# Designing a minibinder for a Prevotellaceae ankyrin repeat protein

The target is an ankyrin repeat protein from Prevotellaceae, or possibly one domain of it.

Target sequence: MRIYKQKNILERNINYSNTYGRNLLQEAIVSCENTIAVDLVNKDIDINHQDKKEMTPLDFAKQIKDMEMINILANKNLISKYQSKKLL

Starting minibinder: SPLSKAERRRLVARILPELRREIKKGATMEELEKIVMKQFGLSEKEGNKAQPEISVLIASALLEVEEEEEEEEEEQ

Predicted complex (target, then binder):
Amino acid sequence: MRIYKQKNILERNINYSNTYGRNLLQEAIVSCENTIAVDLVNKDIDINHQDKKEMTPLDFAKQIKDMEMINILANKNLISKYQSKKLL
Amino acid sequence: SPLSKAERRRLVARILPELRREIKKGATMEELEKIVMKQFGLSEKEGNKAQPEISVLIASALLEVEEEEEEEEEEQ
Repeated sequence: MRIYKQKNILERNINYSNTYGRNLLQEAIVSCENTIAVDLVNKDIDINHQDKKEMTPLDFAKQIKDMEMINILANKNLISKYQSKKLL
Repeated sequence: SPLSKAERRRLVARILPELRREIKKGATMEELEKIVMKQFGLSEKEGNKAQPEISVLIASALLEVEEEEEEEEEEQ
């Protein structure tokens, strides 16, 4: 029996937001760390989280013109909107 | 003021193992932020300004601990 099934350490911390109201995904995007950002998305971080200025992860990706991240977030939102809630 | 690439790499190499250890002990995100600020000698004001860098280090450590625990389970 695997200890990992008890609790995911990342799951406990993934809903954190900092003094700007940003979660880890938003800060990874602002830092242009797309590998970290993608890993966080794959760990089911809130991709629609709003910071204190009501900016979402997609808004930050657009602000820095990160087309890769824009495409990833747009596709995840579309899937979540129509069908993928059952698969998460 | 700005660190060289080599100096930054050495600081990161020192602090990531500490973050991973504290994560395994169940440290909260706030505790992890304080560790980063303390190790880099940042005041609270400087830490707030450096939030992107702090958050990236912590996210990297969280993801590494999760991957490490998966590998250890496979070997056991």

Every structure and binding effect described here was predicted by computation, not measured.

## Trial 1

F40G, Q51L, P52A and S55A together made predicted binding weaker than in the starting design. On the binder's third helix, Q51 had hydrogen-bonded to target N18 and rested against target N18 and Y20. Leucine cannot form that bond and retained only the Y20 contact. A55 still met target E27, while A52 hardly reached the target. Position 40 had no stable contact either way, although glycine may have destabilized the second helix.

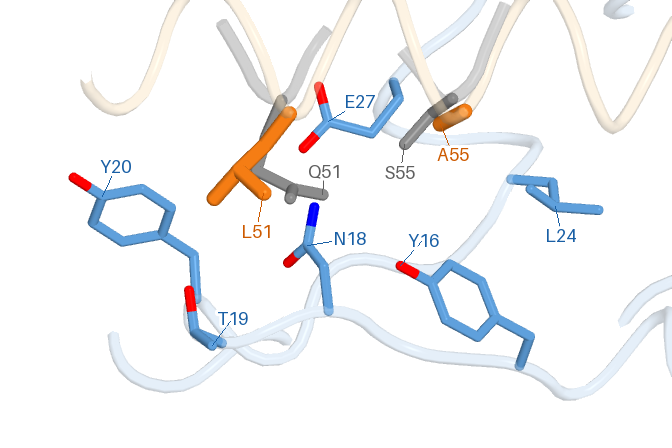
Q51L and S55A near target N18, Y20 and E27, with old side chains in gray, new ones in orange and target residues in blue. In every panel, a dashed line is a polar contact in that particular model; some don't hold up in repeat predictions, and the text doesn't count them.

## Trial 2

The combination M29R, P52V and E66F underperformed the starting design in silico. On the third helix, F66 kept the contact with target L10 and reached target Q6, but gave up the glutamate's contacts with target N8 and K43. On the second helix, R29 met the same target residues as methionine (N13, Y16 and L24), bringing a charge to a partly nonpolar patch. V52 gained a backbone bond to target E27, but hydrogen bonds to target Y16 and N18 disappeared elsewhere.

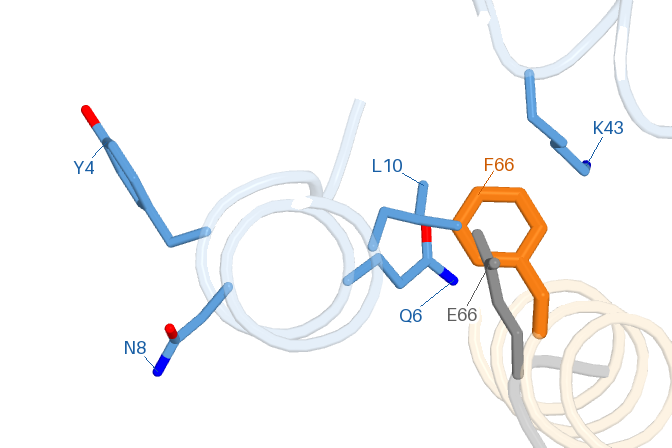
E66F with target Q6, N8, L10 and K43.

## Trial 3

With V56P, L62E and E66Q, predicted binding was far weaker. The complex could not be modelled reliably, so only the old contacts offered clues. Proline at 56, beside target E33, could have kinked the third helix, and glutamate at 62 replaced a leucine that had lain against target L10 and N13. Q66 also removed a negative charge near target K43.

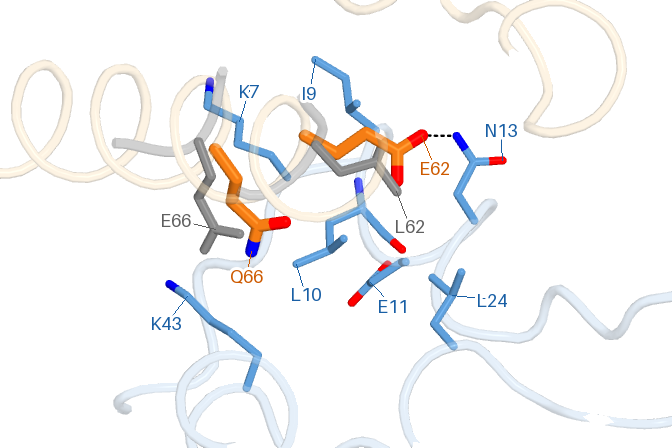
E66Q and L62E with target L10, N13 and K43.

## Trial 4

E30D left predicted binding essentially unchanged and was not kept. Both acidic side chains only grazed target Y16 from the second helix, which probably explains why shortening this one mattered little.

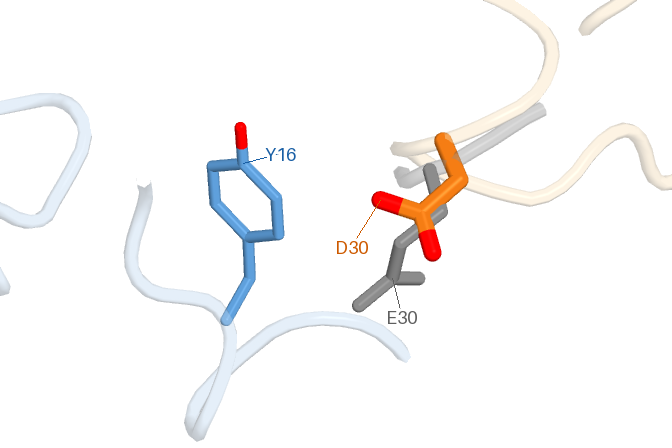
E30D beside target Y16.

## Trial 5

L62Q alone was computed to be strongly unfavorable. No dependable binding geometry emerged once the leucine against target L10 and N13 was gone. Glutamine is similar in size but ends in a flexible, polar amide, suggesting that this site needed a firmer packing surface. Changing position 62 might therefore have been enough to explain trial 3.

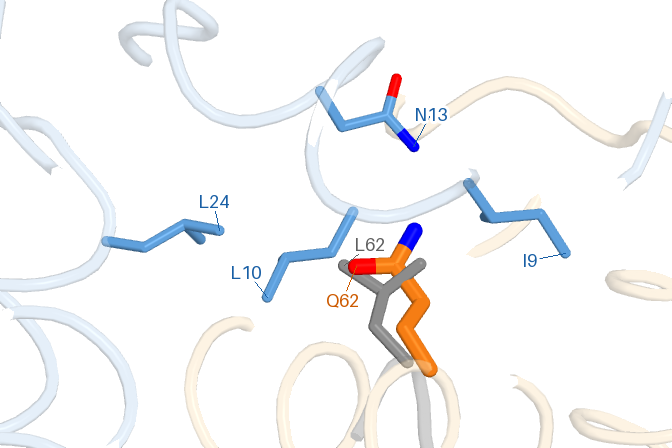
L62Q with target I9, L10, N13 and L24.

## Trial 6

A variant carrying E33S, E53L, L62K and E74K was predicted to bind much more weakly. Its placement on the target was again uncertain. Binder E33 had hydrogen-bonded to target Y16, a reach that serine might not manage, whereas E53 and E74 had made little or no contact. Lysine was another flexible, polar replacement at 62, making it a plausible but unproven cause.

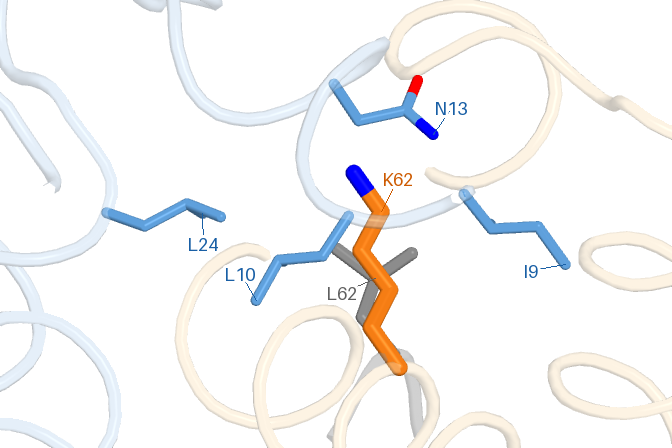
L62K near target L10 and N13, with the variant superimposed on the earlier design's pose.

## Trial 7

P17A, A27E and E69A jointly outperformed the starting design in silico, and this variant became the best design so far. On the third helix, E69 had only brushed target I9, whereas the small, helix-friendly alanine settled against target Q6. Position 17 stayed out of the interface, though removing its proline may have steadied the first helix. Loop position 27 remained at the edge of target N13. No single mutation could be credited.

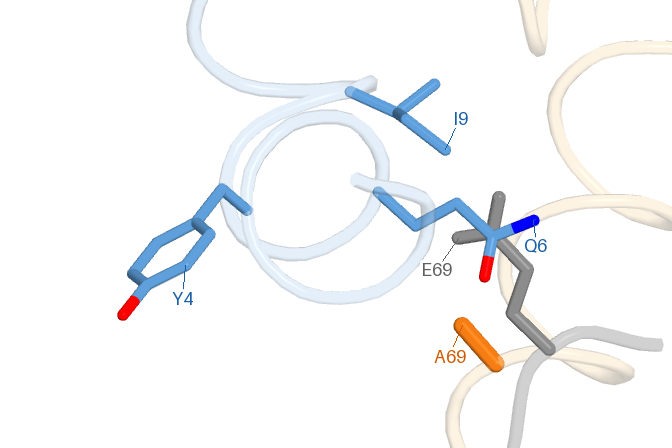
E69A with target Y4, Q6 and I9.

## Trial 8

Adding E30I, L63V and Q76L made predicted binding far weaker. In the best design so far, L63 on the third helix lay against target D39 and L40. The shorter valine reached only D39, and its branching near the backbone also suits helices less well. I30 lost the glutamate's contact with target Y16, while terminal position 76 made no lasting contact in either form.

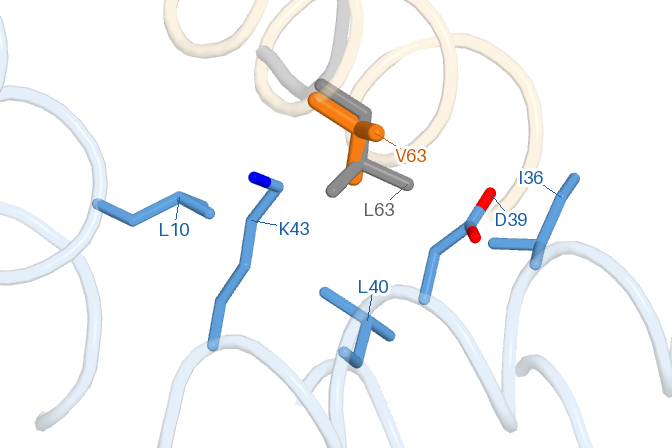
L63V with target I36, D39, L40 and K43.

## Trial 9

Q51M was computed to be favorable by itself and was carried forward. Methionine gave up the glutamine's hydrogen bond to target N18 but still lay against target N18 and Y20. That bond was evidently dispensable, and a long, unbranched nonpolar chain probably suited the tyrosine ring better. The branched leucine in trial 1 had reached only Y20.

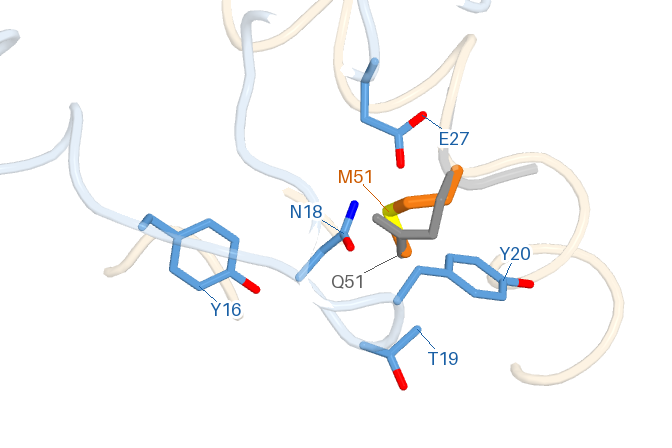
Q51M with target N18, T19 and Y20.

## Trial 10

The set L16F, M29L, E33D and V56I underperformed the best design so far by a wide margin in silico. I56 extended the valine's contact with target E33 to target A28, S31 and I36, but binder P52 lost its hold on target V30 and S31, perhaps through crowding. L29 no longer reached target L24. The shorter D33 kept its hydrogen bond to target Y16 without packing against it, and F16 stayed outside the interface. More contacts at one position did not ensure a better design.

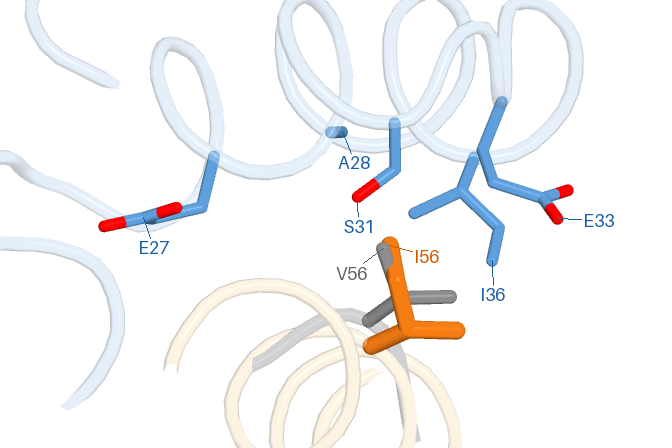
V56I with target A28, S31, E33 and I36.

## Trial 11

With K24E, E30Y, L62H and E66Y, predicted binding was stronger, and all four mutations were kept. On the first helix, K24 had scarcely met target Q6. Glutamate formed a salt bridge with target R2, a hydrogen bond with Q6, and backbone bonds with K5 and Q6, a sensible match for the target's positively charged N-terminal stretch.

H62 lay against target L10 and N13 and hydrogen-bonded to N13. Unlike glutamate, glutamine or lysine, histidine offers a rigid, flat surface along with its polarity, which may explain why it was tolerated. Y66 preserved the contacts with target L10 and K43 and added I3, Q6 and K7, while Y30 only skimmed target Y16. Elsewhere, binder G26 and E27 gained backbone bonds to target R12, and binder E68 paired with target R2, although binder E70 lost its salt bridge to target K43. The benefit could be assigned only to the group.

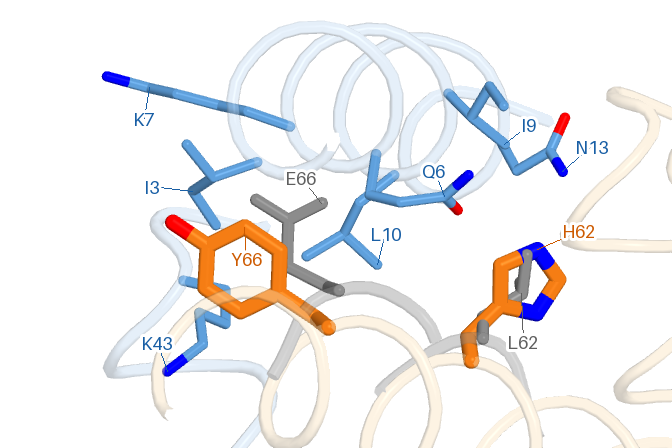
E66Y and L62H with target I3, Q6, K7, L10, N13 and K43.

## Trial 12

E24K, E33D, M51E and A59L were together computed to be highly unfavorable. No trustworthy complex resulted, leaving several possible causes. K24 reversed the charge facing target R2, E51 put an acid where methionine had met target Y20, and D33 shortened the side chain beside target Y16. On the third helix, leucine may have been too bulky for the space that A59 filled against target L24.

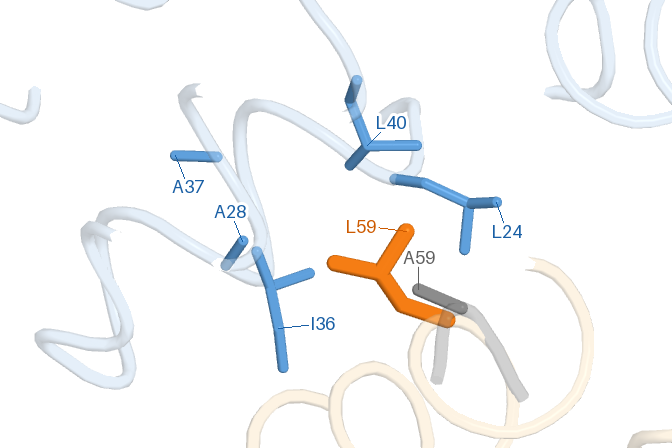
A59L near target L24, A28, I36 and L40, with the variant overlaid on the earlier design's pose.

## Trial 13

The variant with E27D, P52H and L63W was predicted to bind far more weakly. Its position on the target could not be established. Binder P52 had fitted against target V30 and S31, and L63 against target I36, D39 and K43, so the larger rings may have clashed. Aspartate might also have altered the loop where binder E27 made backbone bonds with target R12 and N13.

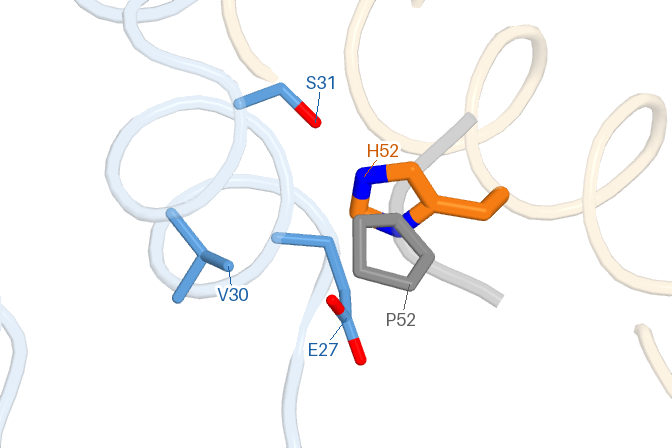
P52H near target E27, V30 and S31, with the variant placed on the earlier design's pose.

## Trial 14

L63I made no appreciable difference to predicted binding, so leucine stayed. Isoleucine touched target D39 but not I36 or K43, while binder E67 gained a salt bridge to K43 that may have compensated. Since isoleucine also branches near the backbone, branching at 63 was unlikely to explain trial 8 by itself.

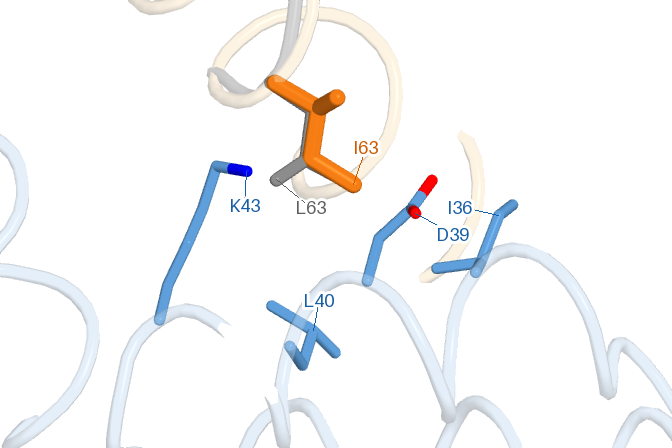
L63I with target I36, D39, L40 and K43.

## Trial 15

Predicted binding became much weaker with M29L, M51L and P52A. L29 preserved the methionine's contacts with target N13, Y16 and L24, but L51 lost hold of target N18 and Y20. A52 met target E27 instead of V30 and S31. Farther away, binder E24 lost its salt bridge to target R2 and a hydrogen bond to Q6, suggesting that the whole binder had shifted.

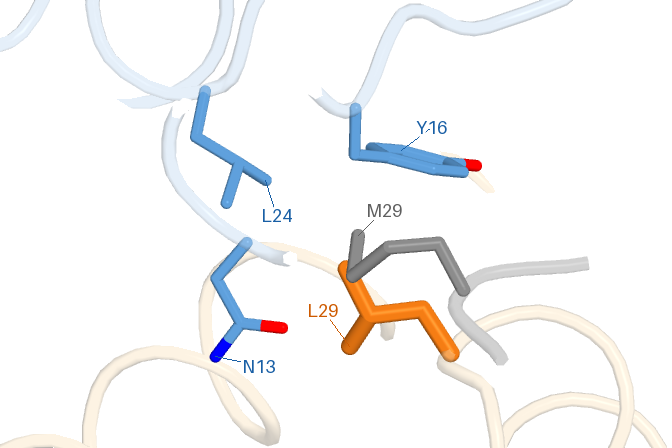
M29L with target N13, Y16 and L24.

## Trial 16

E24K, M29L, M51L and A69E left the design greatly underperforming in silico. K24 made none of the glutamate's bonds to target R2, K5 and Q6, and E69 lost the alanine's fit against target R2, I3 and Q6. L29 met target Y16 and S17 rather than N13 and L24, and the binder loop released target R12. L51 retained both N18 and Y20 on the target this time, so leucine could reach them in some settings.

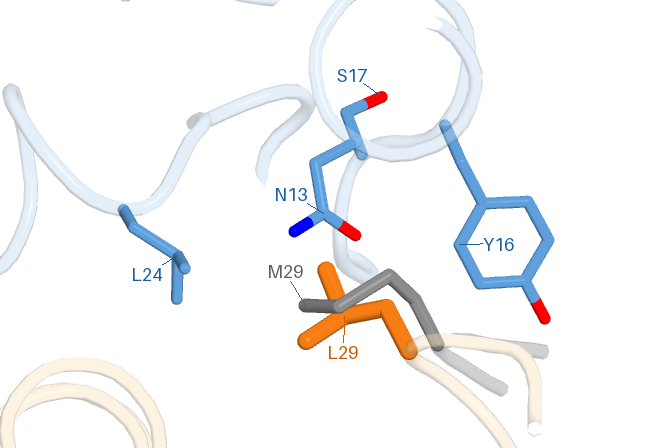
M29L with target N13, Y16, S17 and L24.

## What the predictions favor for this target

The best design overall came from trial 11 and carried P17A, K24E, A27E, E30Y, Q51M, L62H, E66Y and E69A. It was predicted to bind far more tightly than the starting design, with a confidently modelled interface.

Final sequence: SPLSKAERRRLVARILAELRREIEKGETMYELEKIVMKQFGLSEKEGNKAMPEISVLIASAHLEVYEEAEEEEEEQ

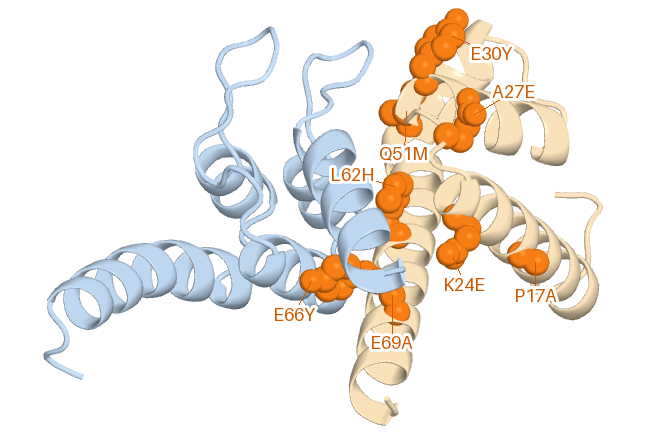
The final complex, with the target in pale blue, the binder in pale orange and side chains that differ from the start as orange spheres.

The predictions favored a binder whose third helix carried most of the interface. The clearest evidence, from single mutations, supported methionine at 51 against target N18 and Y20, and a good packing surface at 62 against target L10 and N13. Leucine and histidine both served at 62, while position 63 accepted leucine or isoleucine.

With less certainty, they favored tyrosine at 66 and alanine at 69 against the target's N-terminal residues, and glutamate at 24 facing target R2, which binder E68 and E72 also engaged. The best design retained M29 and E33 around target Y16, a loop bonded to target R12, and compact side chains at 52, 56 and 59.

The predictions argued against flexible polar or charged residues at 62, above all glutamine. Lysine restored at 24, leucine at 29 or 51, aspartate at 33, proline at 56, and bulkier residues at 52, 59 or 63 also accompanied weaker predicted binding, though none was tested alone.